How does a protein hold on to a helical surface that is partly greasy and partly polar? Nonpolar side chains need covering, while the charged and polar groups beside them need partners to replace the water they lose. That is the problem posed by our site on a thylakoid-associated protein from Nostocales, and our binder is a nanobody.

The target sequence: MTEQELLEAMKLTIIARDWQGYLSFRRQLIALDPKFQSKMRAFYEELSDADLIAYADYFGFDQKLPNHIKEYLKIKEKAKQEERERLAQERTSAWETTIQSSKPILRKPSKD

The starting nanobody: QVQLQESGGGLVQAGGSLRLSCAVSGITISNRNMYWYRQAPGKQRELVAIIKPDGEGFYADSAKGRFTISRDNTKNTVYLQMDNLKPEDTAVYYCNAYYNDVWYWGQGTQVTVSS

Here is the predicted structure of the unmutated complex.
């Protein structure tokens, strides 16, 4: 396949969320044009935001991704960290409540 | 062994329709993407359509709105419905599968669209 045909196949496999097919065509393209790695930024610019988000969700961070997609990844990772911390606090609080309910209760005498 | 066999090609006038079939043996297609390519005379092969296991199809720009990829997992078979055919669709059409890091190809079926 020519470089242009491989580029079109790479786009179609991303649209289809066919990551194995994408990687196979990308490998062929890099073998054909070793400089293609430096052209990844231009390739990304030809993709829709929805396709780029799906790509980034699967493959993760790449320096050459458009800035708004890199920012999306940062926001997503921060939200994951905050959710992990929230769940950990809930688990700790549930554990502390369990330990507290098994301890003797110390009460002040009630007033008449 | 993996084998793919295309059929249904032929000669058709512009504006006509053809339905290609791809019978697969040696692997089960139900959990895999399947592909149609074509190769016009003097040109390299071009990816035309992808179908996912759930039946959703995706198409190259040259095929959108005119071609429909489908599958019948009980028959281990993939189809390409081609409508409103144009002379530039003239090519050998191949189905293929990607399995165990290898692309498997059929022998192809000739589609010729006359003006």
């Amino acid at each position: 396949m020519t470089e242009q045909e491989l580029l079109e196949a790479m786009k179609l496999t991303i649209i289809a969320r066919d990551w194995q097919g994408y990687l196979s065509f990308r490998r062929q393209l890099i073998a054909l044009d070793p400089k293609f790695q430096s052209k990844m930024r231009a390739f990304y610019e030809e993709l829709s935001d929805a396709d780029l988000i799906a790509y980034a969700d699967y493959f993760g961070f790449d320096q050459k991704l458009p800035n708004h997609i890199k920012e999306y990844l940062k926001i997503k990772e921060k939200a994951k960290q905050e959710e992990r911390e929230r769940l950990a606090q809930e688990r700790t609080s549930a554990w502390e409540t369990t330990i507290q309910s098994s301890k003797p209760i110390l009460r002040k005498p009630s007033k008449d | 062994q993996v084998q793919l066999q295309e059929s249904g090609g032929g000669l058709v006038q512009a504006g006509g329709s053809l339905r290609l079939s791809c019978a697969v043996s040696g692997i089960t297609i139900s959990n895999r993407n399947m592909y149609w390519y074509r190769q016009a005379p003097g040109k390299q092969r071009e990816l035309v359509a992808i179908i996912k296991p759930d039946g959703e199809g995706f198409y190259a720009d040259s095929a959108k709105g005119r071609f429909t990829i489908s599958r019948d997992n009980t028959k281990n078979t993939v189809y390409l419905q081609m409508d409103n055919l144009k002379p530039e669709d003239t090519a050998v059409y191949y189905c293929n599968a990607y399995y165990n890091d290898v692309w498997y190809w059929g022998q192809g079926t000739q589609v010729t669209v006359s003006s």

Numbering runs sequentially along each chain, without an antibody scheme. Every structure here, and every gain, loss or lack of change, is estimated by computation rather than measured.

At the outset, the nanobody's Leu47, Ile50 and Phe58 cover a helical stretch of the target from Ala9 to Ala16. Its Asn33 and Tyr35 hydrogen-bond to the target's loop residue Asp18, and its Tyr98 and Trp103 lie against the next helix. We compare each mutant with the working design, the best one so far.

We begin with glutamate in place of Lys52, in the nanobody's CDR2, and predicted binding is much weaker. Lysine donates a hydrogen bond to the backbone of the target's Ala16; with glutamate, no reliable complex emerges. A carboxylate cannot donate that bond, and the target's nearby Asp18 may repel it.

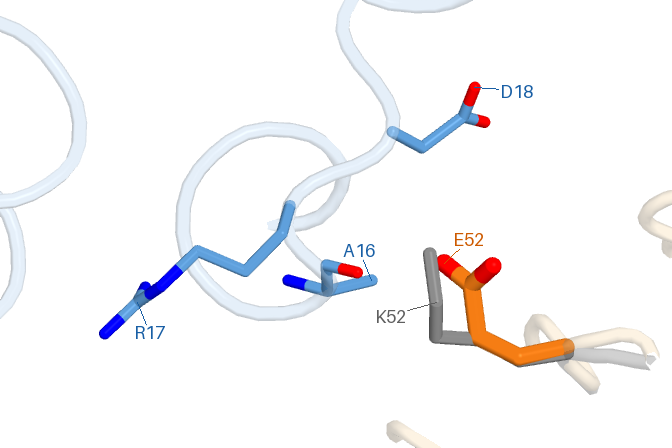
Glutamate in place of Lys52, overlaid on the earlier pose near Ala16, Arg17 and Asp18, with the old side chain gray, the new one orange and target residues blue. These views use one predicted model apiece and draw its polar contacts as dashes; the discussion ignores those that don't recur across predictions.

Glutamine in place of Tyr35, together with leucine in place of Ile50, is predicted to be very harmful. Tyr35, in CDR1, rests against the target's Asp18 and bonds to it, while Ile50, in CDR2, covers its Leu12, Thr13 and Ala16. The mutant cannot be placed with confidence, and either substitution could be responsible.

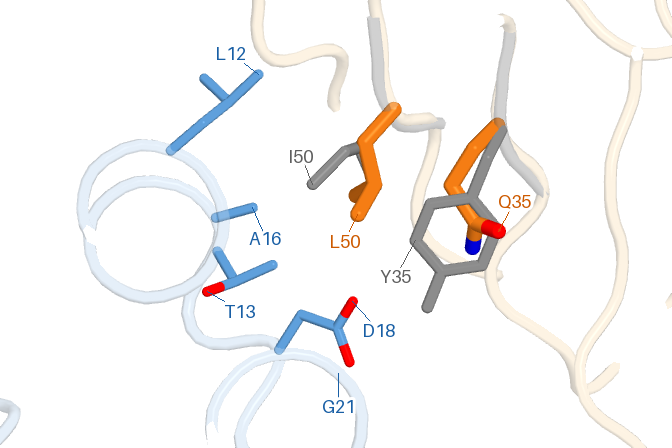
Glutamine in place of Tyr35 and leucine in place of Ile50, overlaid on the earlier pose near Leu12, Thr13, Ala16, Asp18 and Gly21.

Leucine in place of Tyr35, on its own, is predicted to destabilize the complex severely. The binding arrangement again becomes uncertain. Leucine lacks both the ring and the hydroxyl, so it probably leaves the target's Asp18 short of a partner.

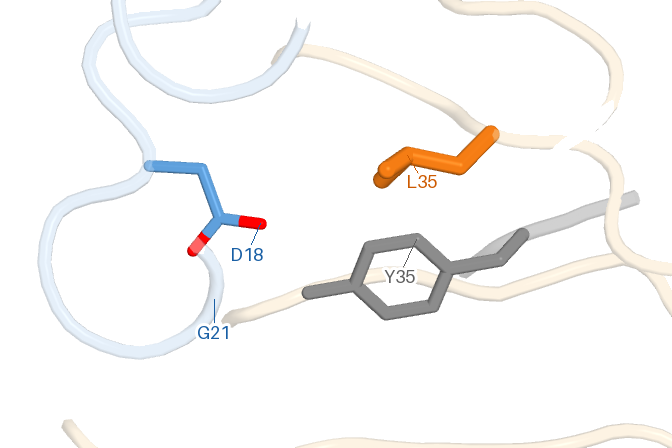
Leucine in place of Tyr35, beside the target's Asp18 and Gly21.

Tyrosine in place of Trp103, in CDR3, is predicted to be harmless, with no real gain. It keeps the hydrogen bond and packing with the target's Ser24 but loses Phe25, while the nanobody's Glu46 picks up the target's Glu5. A smaller aromatic donor apparently suffices, though we keep tryptophan.

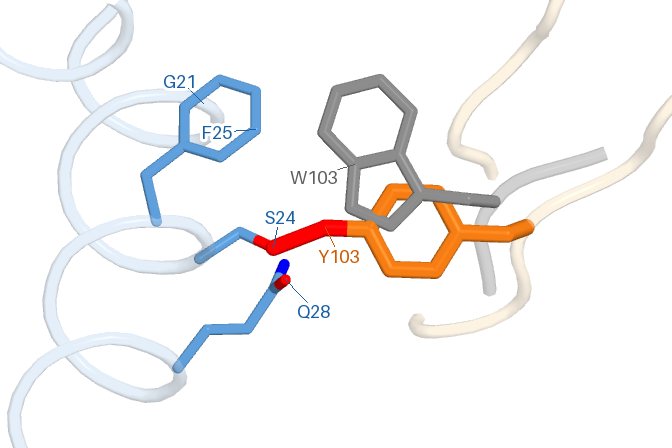
Tyrosine in place of Trp103, near the target's Gly21, Ser24, Phe25 and Gln28.

Next come leucine in place of Arg32 and leucine in place of Tyr59, and the pair is predicted to be helpful. Position 32, in CDR1, has no lasting target contact before or after, and position 59, in CDR2, only grazes the target's Leu12 either way. These contacts do not explain the gain. Both substitutions enter the working design.

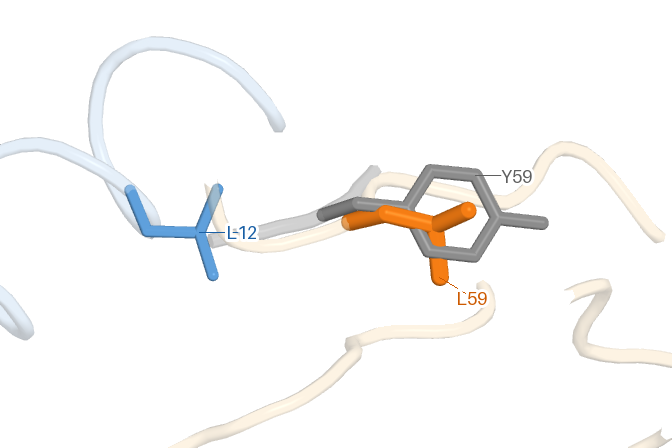
Leucine in place of Tyr59, near the target's Leu12.

With leucine in place of Tyr98, in CDR3, predicted binding is stronger. In the working design, tyrosine lies against the target's Gln20 and Ser24 and hydrogen-bonds to Arg27. Leucine keeps only Gln20, while the nanobody's Gln44 gains a bond to the backbone of the target's Thr2. Perhaps the smaller side chain lets the nanobody settle better. We carry it forward.

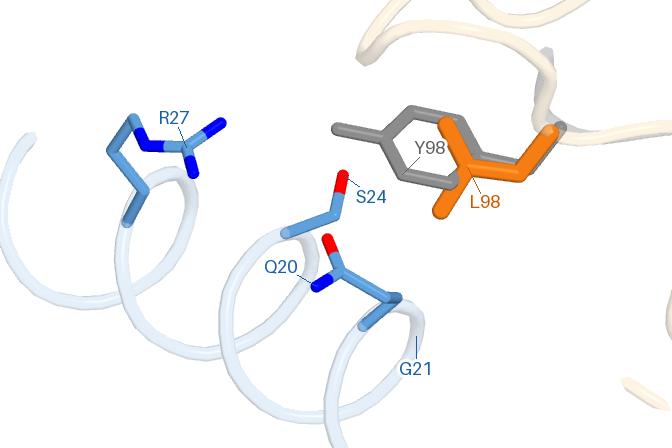
Leucine in place of Tyr98, near the target's Gln20, Gly21, Ser24 and Arg27.

Aspartate in place of Phe58, in CDR2, is predicted to be very harmful. It still touches the target's Ile15 and Ala16, but sets a charge where a ring covered nonpolar surface, probably at a cost in lost hydration. Elsewhere, the nanobody's Gln44 loses its bond to the target's Thr2, and both Gln44 and the backbone of Arg45 engage the target's Glu5.

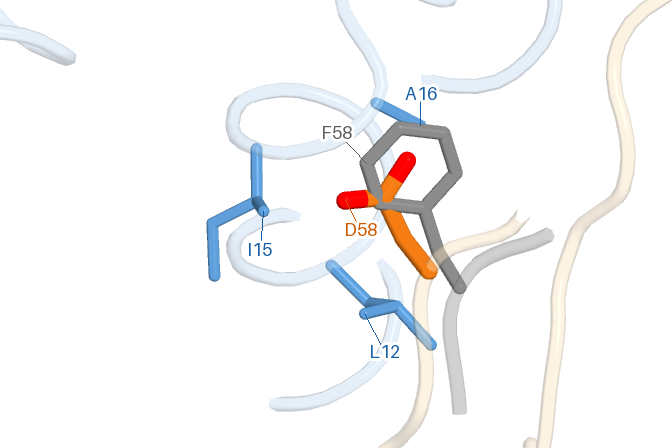
Aspartate in place of Phe58, near the target's Leu12, Ile15 and Ala16.

For isoleucine in place of Tyr35 with leucine in place of Trp103, predicted binding is far weaker. The original rings bond to the target's Asp18 and Ser24, respectively. Neither replacement side chain can hydrogen-bond, and no dependable complex appears. Since losing Tyr35 could suffice, we learn little about Leu103.

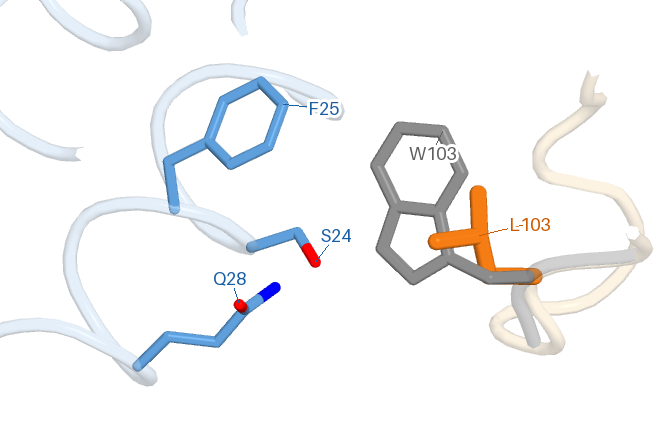
Leucine in place of Trp103, overlaid on the earlier pose near the target's Ser24, Phe25 and Gln28.

Glutamine in place of Ile50 is predicted to destabilize the complex greatly. Isoleucine fits against the target's Leu12, Thr13 and Ala16, whereas this mutant finds no convincing position. A flexible, polar side chain probably suits that largely nonpolar patch poorly.

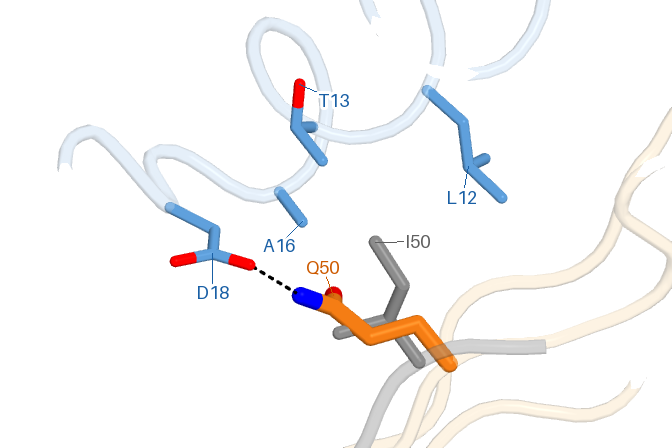
Glutamine in place of Ile50, near the target's Leu12, Thr13, Ala16 and Asp18.

Isoleucine in place of Tyr99, in CDR3, is predicted to be helpful. Neither residue holds a persistent target contact. However, the nanobody's Asp101 now forms a salt bridge with the target's Arg27, and its Glu46 meets the target's Glu5. The benefit may be indirect, through the shape of the loop. Ile99 joins the working design.

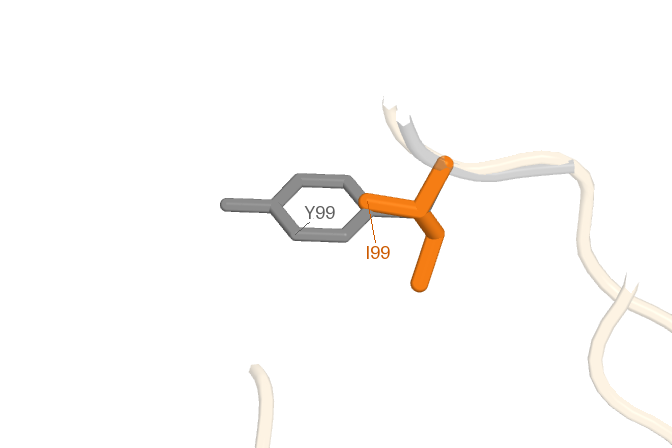
Isoleucine in place of Tyr99, with no target residue close enough to draw.

With asparagine in place of Ile50 and glycine in place of Phe58, predicted binding is much weaker. The original pair covers the target's Leu12, Thr13, Ile15 and Ala16, and the mutant has no trustworthy placement. Losing so much nonpolar surface is a plausible cause, though we cannot divide the blame.

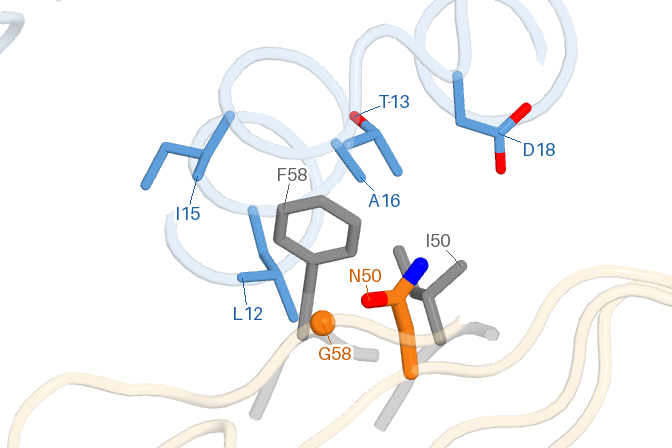
Asparagine in place of Ile50 and glycine in place of Phe58, near the target's Leu12, Thr13, Ile15, Ala16 and Asp18.

Methionine in place of Phe58 is predicted to be very harmful. Where phenylalanine sits on the target's Ile15 and Ala16, methionine yields no well-defined complex. Being nonpolar is apparently not enough; the broad, rigid ring seems to matter.

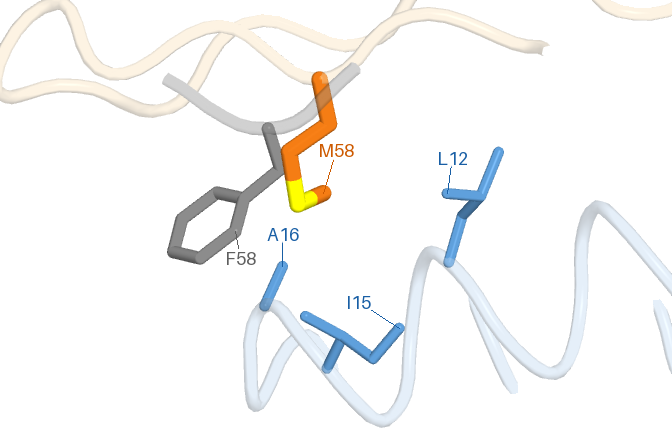
Methionine in place of Phe58, near the target's Leu12, Ile15 and Ala16.

Arginine in place of Tyr35, combined with isoleucine in place of Phe58, is predicted to destabilize the complex severely. The rings facing the target's Asp18 and its Ile15 and Ala16 are both gone, and the docking becomes unreliable. Each position has already proved sensitive alone, so either could account for this.

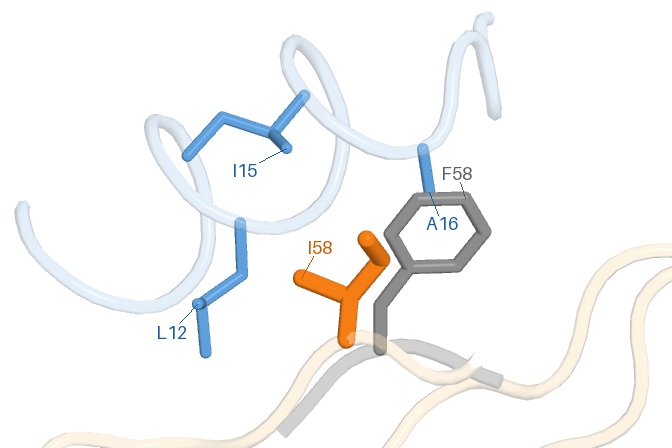
Isoleucine in place of Phe58, near the target's Leu12, Ile15 and Ala16.

Glutamine in place of Asn33, in CDR1, with threonine in place of Lys52, is predicted to be harmful. Glutamine touches the target's Asp18 without asparagine's hydrogen bond, and threonine only brushes Ala16, whose backbone lysine bonded. One may be too long and the other too short, but their effects are not separated.

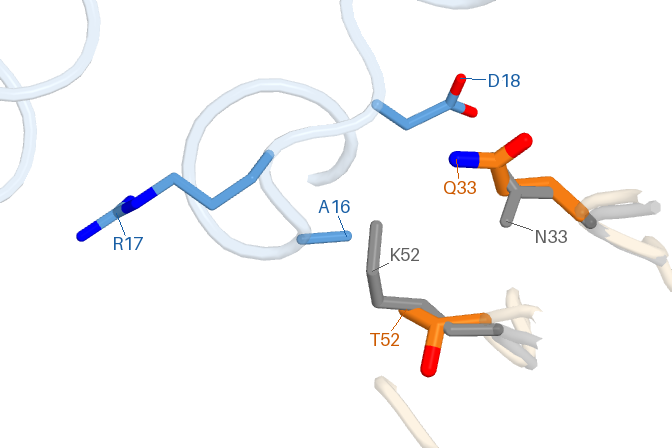
Glutamine in place of Asn33 and threonine in place of Lys52, near the target's Ala16, Arg17 and Asp18.

With lysine in place of Tyr35, predicted binding is far weaker. A positive charge might seem a natural partner for the target's Asp18, yet no credible complex forms. As with the other replacements here, the likely loss is tyrosine's combination of a flat ring and a well-placed hydroxyl.

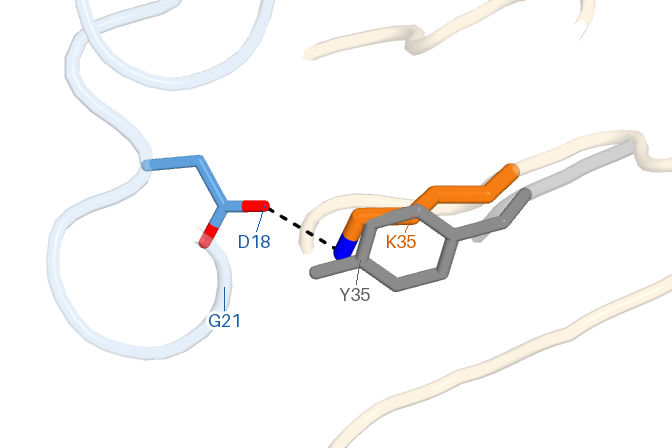
Lysine in place of Tyr35, beside the target's Asp18 and Gly21.

Arginine in place of Asn33 is predicted to be harmful. Asparagine simply hydrogen-bonds to the target's Asp18; arginine lies against it, forms a salt bridge and bonds to the backbone of Arg17. But the nanobody's Lys52 loses its bond to the target's Ala16, suggesting that the longer side chain disturbs its neighbor.

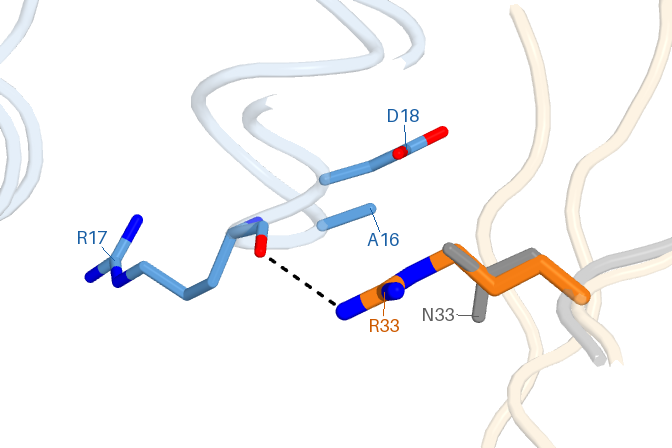
Arginine in place of Asn33, near the target's Ala16, Arg17 and Asp18.

The best design overall therefore carries Leu32, Leu59, Leu98 and Ile99. Its modelled interface is confident, and its predicted binding is much stronger than at the start.

Its sequence: QVQLQESGGGLVQAGGSLRLSCAVSGITISNLNMYWYRQAPGKQRELVAIIKPDGEGFLADSAKGRFTISRDNTKNTVYLQMDNLKPEDTAVYYCNALINDVWYWGQGTQVTVSS

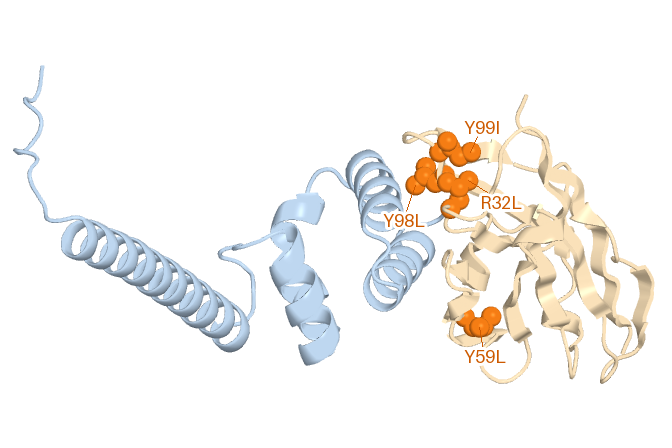
The whole final complex, with the target pale blue, the nanobody pale orange and the changed side chains as orange spheres.

So what does this target want? The predictions favor a nanobody that keeps Tyr35 and the compact Asn33 on the target's Asp18, with Lys52 donating to the backbone of Ala16. They favor branched, nonpolar Ile50 and aromatic Phe58 over the target's patch from Leu12 to Ala16, and an aromatic donor, tryptophan or tyrosine, at position 103 facing its Ser24. The framework's Tyr37, Gln44 and Leu47 also contribute contacts, but go untested, as does the possible repulsion between the nanobody's Asp61 and the target's Glu8.

The predicted gains lie around this core: leucines at 32 and 59 as a pair, and aliphatic residues at 98 and 99, with Asp101 reaching the target's Arg27. What the predictions disfavor is polarity or charge on the nonpolar patch, an acid at 52, losing the ring at 35 or 58, and chasing the target's Asp18 with a long, positively charged side chain.